A phenylalanine sits in a loop between a proline and a histidine, at a site where greasy side chains mix with several arginines. It belongs to our target, a chalcone isomerase domain-containing protein from Pseudomonadota.

Target sequence: MSRLSWSQSLAALLLVASCGLAWAAPEPGDLKRCAELELRVAGLFHVGTAYLYLDQCSSASEILETVPKQFSLELARDFKGEDLIESARSTLTRNLGVDRADQLPEALRCLADAYVDADSGDRYDVVYRPGEGLGLYLNERLLQSCDDSEDAEKYFMIWFGEDPFHRRMRDRLLEQARETAAAS

The starting design is a 68-residue minibinder: QSSAPMSDDEARELFREIMRLAERLVDNDDDDDDDDEDREELAELIRRYESQGGNISPLILPLLRIDQ

A model of the two together, with the target as the first chain:
């Protein structure tokens, strides 16, 4: 048995393994932190801390377009996954002008349905990267990845749309991102 | 500060008070001074609810939607 035949078999196995990596989820952590906001109910009760990351903070003006972006939430309270799912679905349907969650683009349903129960001290990360799609992380563990199909970048309408989950949070995060860009 | 949990009736009534006050914040969106007083009252109701063993986790997302 020739050494060339054995070496060709090993090369074929390595090439197959390399092809499998083309579907890797967009990863958190490589973007610049452009804004940070503590969330409170009634001016007193800590809910969590929101973070906005961009490749450059001037990209905040394009927050709903196909740009690399990450929204993160550190929780100060416990949340039921079903409540987070419904909040995401409700906000997306409202911003996209559809009546039901099953009418949302595939990538948006894919990510919105992936929330699970989370406790105080947990961190969610939502990452979008052009060509890679969406990723949802809980404490740096990937919960779900969704392809960069039609309207995947619009998942960020939840926080930055015309009718977002929380208007004051949207406005303050975008204002801070613009201030961070100007200071650079 | 009570060590005994609320009865179901007491918890339901205090929850309804919290939600009624939160809805008033929405209805008074053009008067910032009244909103500050209502936010202080809301904070006191939530403190009382928790001090009596109430769990505010189900209220957080609705309250953030109202106090936006």
């Amino acid at each position: 048995m020739s050494r060339l035949s054995w070496s060709q078999s090993l090369a074929a196995l390595l090439l197959v393994a390399s092809c499998g990596l083309a579907w890797a989820a967009p990863e958190p952590g490589d973007l610049k932190r452009c804004a940070e906001l503590e969330l409170r109910v009634a001016g007193l009760f800590h809910v969590g801390t929101a973070y906005l990351y961009l490749d450059q903070c001037s990209s905040a003006s394009e927050i709903l377009e196909t740009v690399p972006k990450q929204f993160s939430l550190e929780l100060a309270r416990d949340f039921k996954g079903e409540d987070l799912i419904e909040s995401a679905r409700s906000t997306l349907t409202r911003n996209l002008g559809v009546d039901r969650a099953d009418q949302l683009p595939e990538a948006l349903r894919c990510l919105a349905d992936a929330y699970v129960d989370a406790d105080s001290g947990d961190r969610y990360d939502v990452v979008y990267r052009p060509g890679e799609g969406l990723g949802l992380y809980l404490n740096e563990r990937l919960l779900q990845s969704c392809d960069d199909s039609e309207d995947a970048e619009k998942y960020f309408m939840i926080w930055f749309g015309e009718d977002p989950f929380h208007r004051r949070m949207r406005d303050r995060l975008l204002e801070q991102a613009r201030e961070t860009a100007a200071a650079s | 500060q009570s060590s005994a949990p609320m009865s179901d009736d007491e918890a339901r009534e205090l929850f309804r008070e919290i939600m009624r006050l939160a809805e008033r914040l929405v209805d008074n969106d053009d008067d910032d001074d009244d909103d500050d007083e209502d936010r202080e009252e809301l904070a006191e109701l939530i403190r009382r609810y928790e001090s009596q063993g109430g769990n505010i986790s189900p209220l957080i997302l609705p309250l953030l939607r109202i106090d936006q």

None of these binders has been made or tested, so every structure and outcome here is a prediction.

That phenylalanine is the target's F165, and the binder's third helix meets it with L61 and L64. The second helix lies against target A42, L44 and F45. Each variant makes a few swaps in the reference, meaning the best design so far, and is compared with it.

What do I60F and R65F do to complex formation?

Result: It is predicted to be strongly disfavoured. In the reference, binder I60 rests against target V47, R77 and F79, while binder R65 hydrogen-bonds to the backbone of target P164. The variant has no reliable placement on the target, so there are no new contacts to explain the loss. Neither swap is kept.

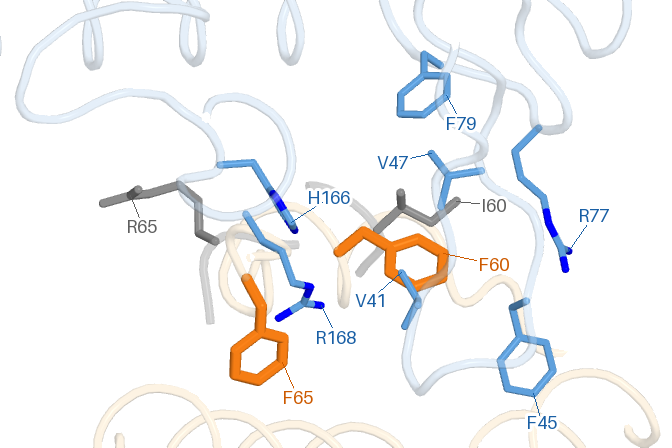
R65F and I60F overlaid on the reference pose near target F45, F79 and H166, with old side chains gray, new ones orange and target residues blue. Only one of the repeated predictions is pictured each time, with dashes for its possible hydrogen bonds; some don't hold up in repeat predictions, and the text doesn't count them.

Do I46R, L61Y and L63A favour or disfavour binding?

Result: They heavily disfavour predicted binding. Binder I46 normally touches target F45, binder L63 touches target V41, and binder L61 nestles among target F79, D83, L84 and F165. No dependable pose emerges. Adding charge, adding bulk and trimming a side chain could each spoil this largely greasy fit.

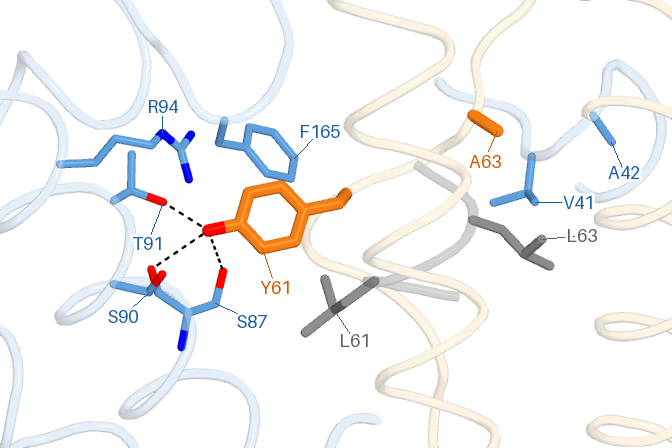
L61Y and L63A, with target residues including V41, S87, R94 and F165.

Is binding enhanced by L42Q, L63M and D67N?

Result: No, it is predicted to be diminished. Binder L42 and L63 originally contact target A42 and V41 respectively, and binder D67 forms a salt bridge with target R168. Glutamine is more polar than leucine and asparagine lacks aspartate's charge, but the new pose is too uncertain to show which change matters.

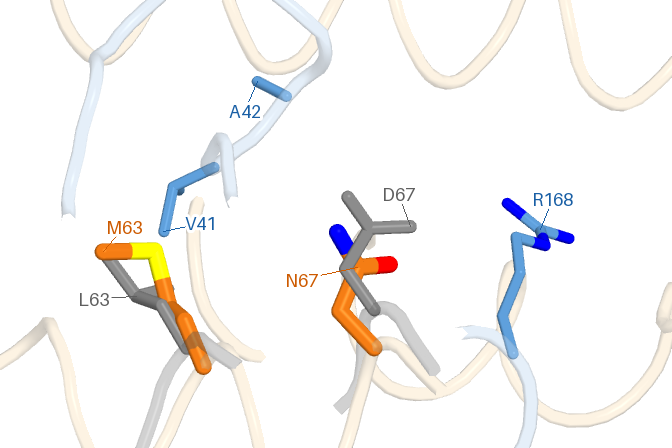
D67N and L63M beside target V41, A42 and R168.

How does complex formation respond to I56L, L61W and R65H?

Result: It is expected to be much less favourable. The swaps alter the residues that meet target R77, the patch around F165 and the backbone of P164, and the binder finds no convincing position. Tryptophan may be too large for the space binder L61 fills, though it is only one of three suspects.

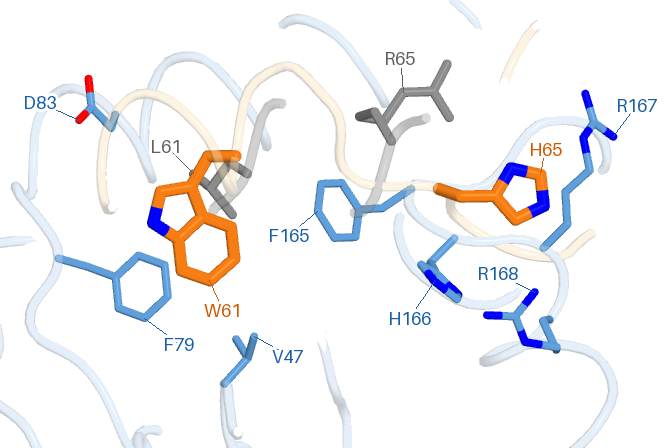
L61W and R65H overlaid on the reference pose, near target F79, D83, F165 and R167.

Do A43I, R65F and D67L help or hinder binding?

Result: Neither, as predicted binding stays about level. Binder I43 reaches target A42 and F45 as well as L44, which the alanine already touched. Binder F65 gives up the hydrogen bond to target P164 and leans on target R94, removing a close pairing of positive charges.

Meanwhile, binder L67 only grazes target V41 and A42, without the aspartate's salt bridge, and binder Q68 loses its backbone hydrogen bond to target R168. Gains and losses may cancel. The starting design remains the reference.

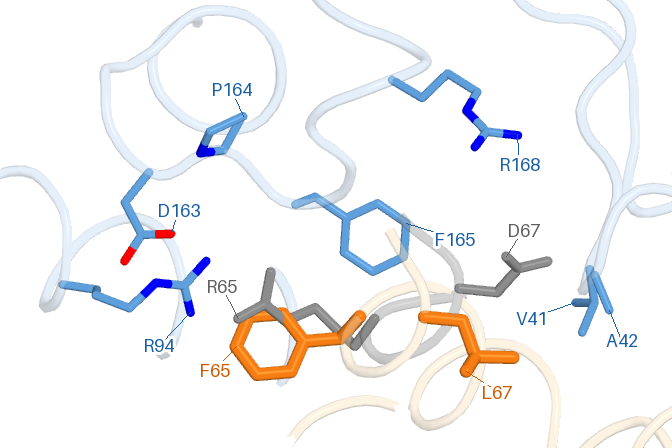
R65F and D67L among target V41, A42, R94, P164 and R168.

Does the E50D, S57M and L64F variant bind better?

Result: No, its computed binding is far weaker, with no trustworthy pose. In the reference, binder L64 fits among target V41, V47, F165 and H166, where a ring might be crowded. Shortening binder E50 could also strain its salt bridge to target R77, and methionine lacks the hydroxyl of binder S57, which hydrogen-bonds to the backbone of target D78.

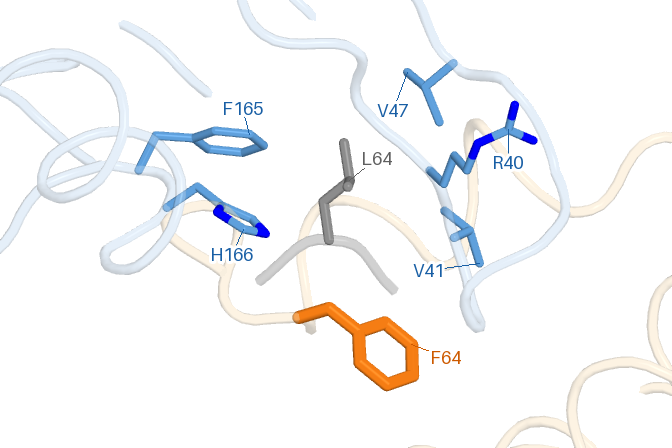
L64F overlaid on the reference pose among target V41, V47, F165 and H166.

What happens to complex formation with R47Y, I56D and L64D?

Result: It is predicted to suffer badly. Binder R47 and I56 start out against target F45 and R77 respectively, and the variant cannot be placed with any certainty. One likely cost is the aspartate at binder position 64, since a charge is expensive to take out of water and tuck between valines and a phenylalanine.

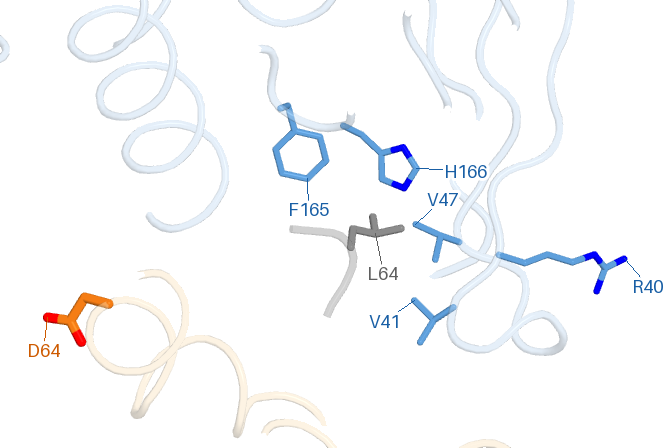
L64D overlaid on the reference pose, with target R40, V41, V47, F165 and H166.

Are A43Q and L64V favourable or unfavourable for binding?

Result: Very unfavourable, according to the prediction, and the pose is unresolved. Glutamine puts a polar group where binder A43 touched target L44. Valine keeps binder position 64 greasy, but is shorter than leucine and less suited to a helix. Shape may therefore matter here, although the two swaps cannot be separated.

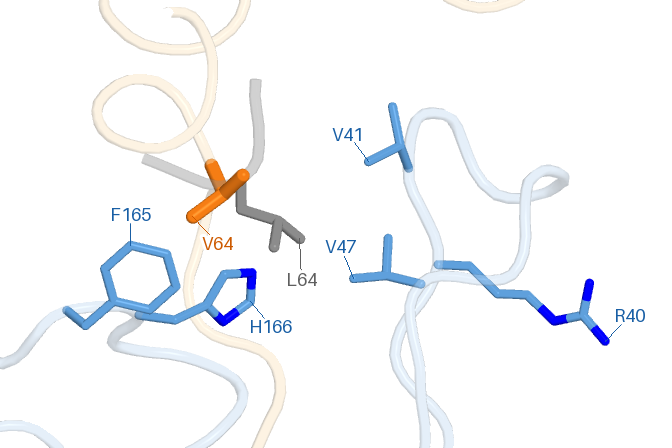
L64V overlaid on the reference pose beside target V41, V47, F165 and H166.

Do I56Q and L61F strengthen binding?

Result: No, modelled binding falls sharply. No reliable pose shows what becomes of binder I56's contact with target R77, or binder L61's with target F79 and F165. Tyrosine, tryptophan and phenylalanine at position 61 have now all appeared in much poorer variants. That suggests limited room, though each came with other swaps.

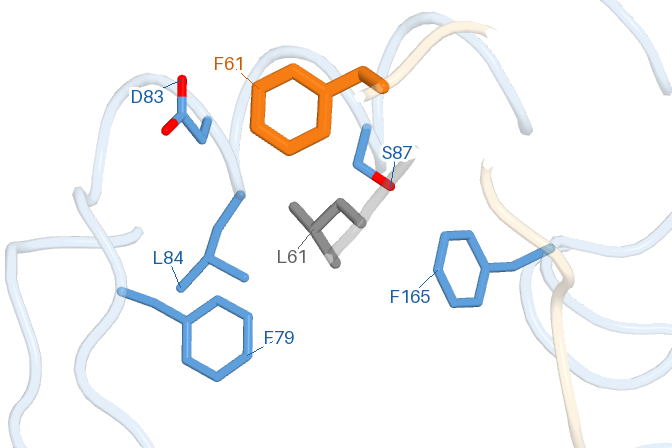
L61F overlaid on the reference pose among target F79, D83, L84, S87 and F165.

How do A43I, S51A and P58K affect complex formation?

Result: It is predicted to be favoured, and this variant becomes the reference. Binder I43 touches target A42 in addition to L44. Binder K58 hydrogen-bonds through its backbone to target D83, plausibly because replacing proline supplies a backbone NH. Binder position 51 has no lasting contact before or after.

Nearby, binder N55 also bonds to target D83, while binder R39 and S57 gain contacts with target A42 and F79 respectively. Binder S57 loses its bond to target D78, and binder I60 leaves target R77. A43I was also in a neutral variant, so removing the proline is a tempting but unproven explanation.

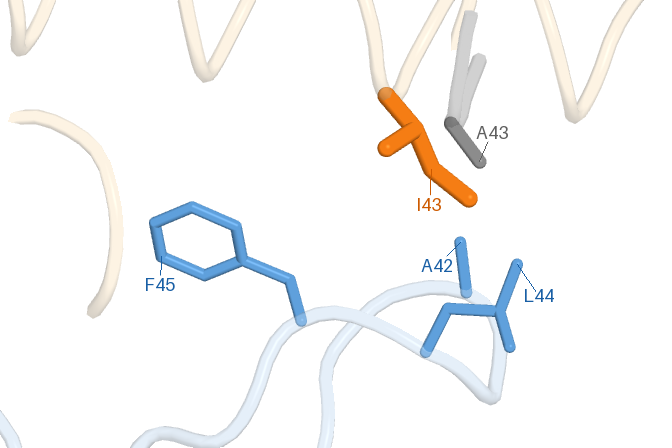
A43I beside target A42, L44 and F45.

Do I43L, N55Q and L63E work for or against binding?

Result: Strongly against it in the prediction, leaving no credible pose. Glutamate brings charge to where binder L63 met target V41. Lengthening binder N55 may upset its hydrogen bond to target D83, and leucine reshapes the contact with target A42 and L44. All three swaps are dropped.

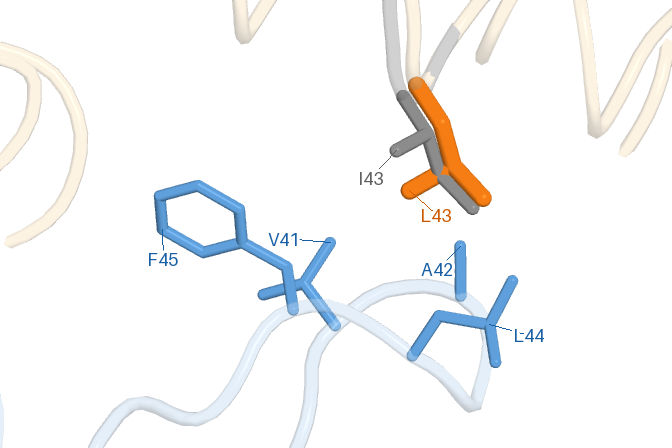
I43L overlaid on the reference pose near target V41, A42, L44 and F45.

Is binding improved by D67L and Q68S?

Result: Yes, it is predicted to be enhanced, and both swaps join the reference. Binder D67's salt bridge to target R168 and its hydrogen bonds give way to a leucine that just brushes target V41 and A42. Binder S68 keeps the glutamine's contacts with target H166 and R167, but not its backbone bond to R168.

Elsewhere, binder L61 gains target S87, and binder R65 trades a hydrogen bond to target P164 for a backbone one to F165. Binder R39 and I60 lose touch with target A42 and F45 respectively. These mixed changes do not readily explain the gain.

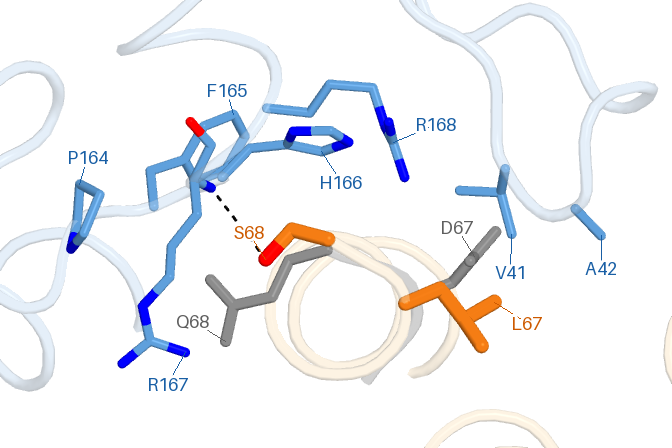
Q68S and D67L, with target V41, A42 and P164 through R168.

What is the effect of R39T, E44R and I60F on complex formation?

Result: It is computed to be more favourable, making this the new reference. Binder positions 39 and 44 have no stable target contact before or after. Binder I60 touched target V41 and F79, whereas F60 lies against V41, F45 and R77. A ring can suit both an aromatic neighbour and an arginine's flat face, which may explain the gain. Yet I60F fared very poorly alongside R65F in the starting design, so context seems to matter.

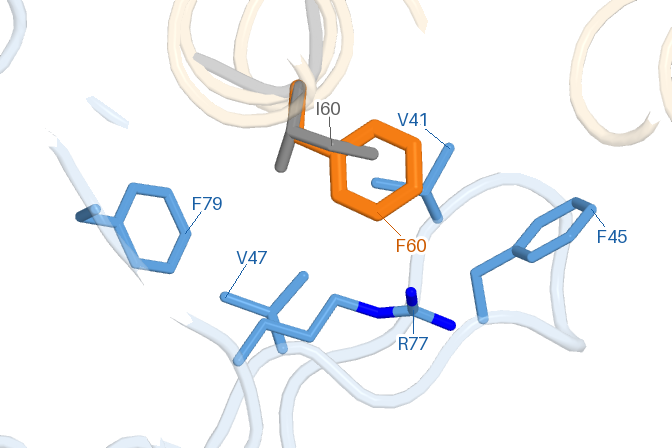
I60F among target V41, F45, V47, R77 and F79.

Do N28A and D34Q favour or disfavour binding?

Result: They are predicted to do neither. These positions, in the binder's first and second helices, make no persistent target contact with either the old or the new side chains, which fits the outcome. The reference stays.

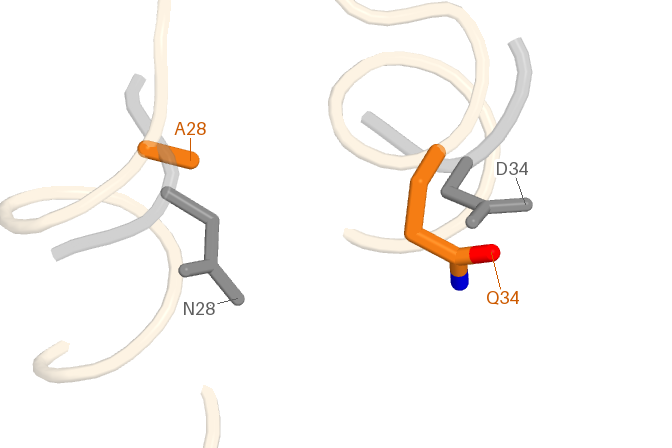
N28A and D34Q, with no target residue close enough to draw.

Is binding enhanced by R24K and E40R?

Result: No, it is expected to be essentially unaltered. One swap preserves a charge and the other reverses one, but neither binder position engages the target steadily in either form. They are not carried forward.

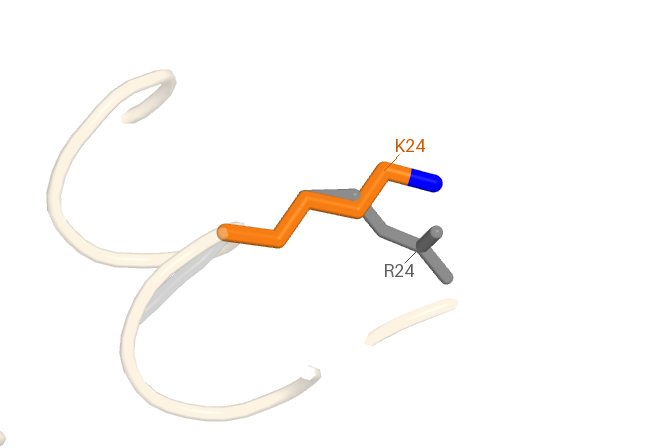
R24K, with no target residue near enough to appear.

What do I46L, L61I and L64P mean for complex formation?

Result: It is predicted to be strongly disfavoured, so the reference holds. Binder L46 still meets target F45, but binder I61 loses target F79 and L84. Binder P64 keeps only target H166, letting go of V41, V47 and F165. The pose shifts, and binder N55 and S57 bond to the backbone of target D78 instead of to D83. Proline probably distorts the third helix, and isoleucine's different branching may add to the damage.

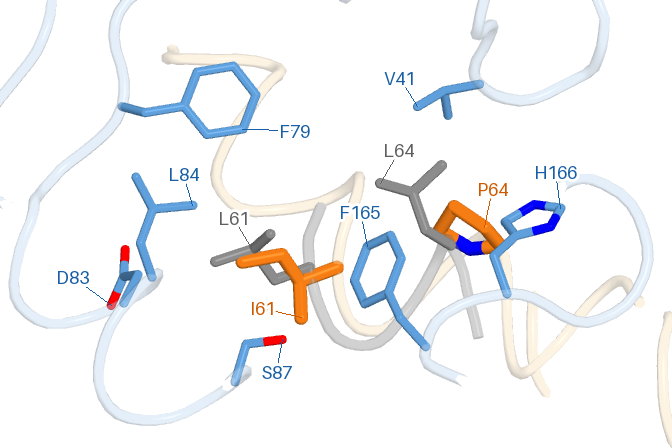
L61I and L64P, with target residues including V41, F79, L84, F165 and H166.

The best design overall carries R39T, A43I, E44R, S51A, P58K, I60F, D67L and Q68S. It is predicted to bind far better than the start, with a confidently modelled interface.

Its sequence: QSSAPMSDDEARELFREIMRLAERLVDNDDDDDDDDEDTEELIRLIRRYEAQGGNISKLFLPLLRILS

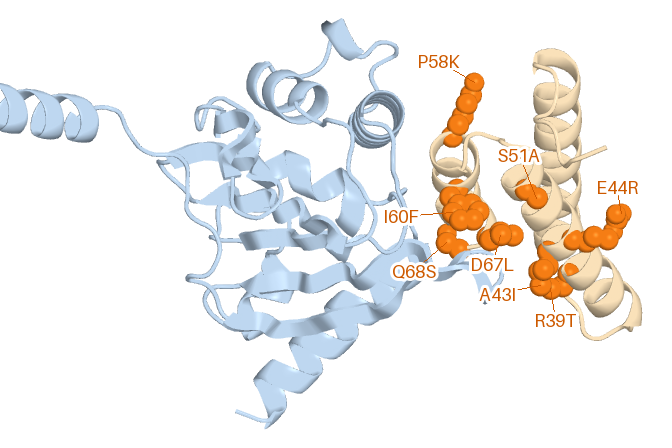
The whole final complex, with the target pale blue, the binder pale orange and side chains that differ from the start as orange spheres.

For this target, the predictions favour a greasy helix face built on leucines at binder positions 61 and 64, both against target F165. Beside them, the best design uses F60 to span target V41, F45 and R77, and L63 to cover V41. From the second helix, binder I43, I46 and R47 together cover target L44 and F45.

Around that core, the favoured contacts are polar. Binder N55, S57 and the backbone of a non-proline residue at 58 hydrogen-bond to target D83. Binder E50 pairs with target R77, binder R65 pairs with target D163, and binder S68 bonds to the backbone of target R167. The salt bridge from binder position 67 appears dispensable.

Since the swaps all came in groups, the warnings are inferences. The predictions argue against aromatic rings or isoleucine at binder position 61, charges at 46 or 63, and trading the leucine at 64 for something bulkier, shorter, charged or helix-breaking.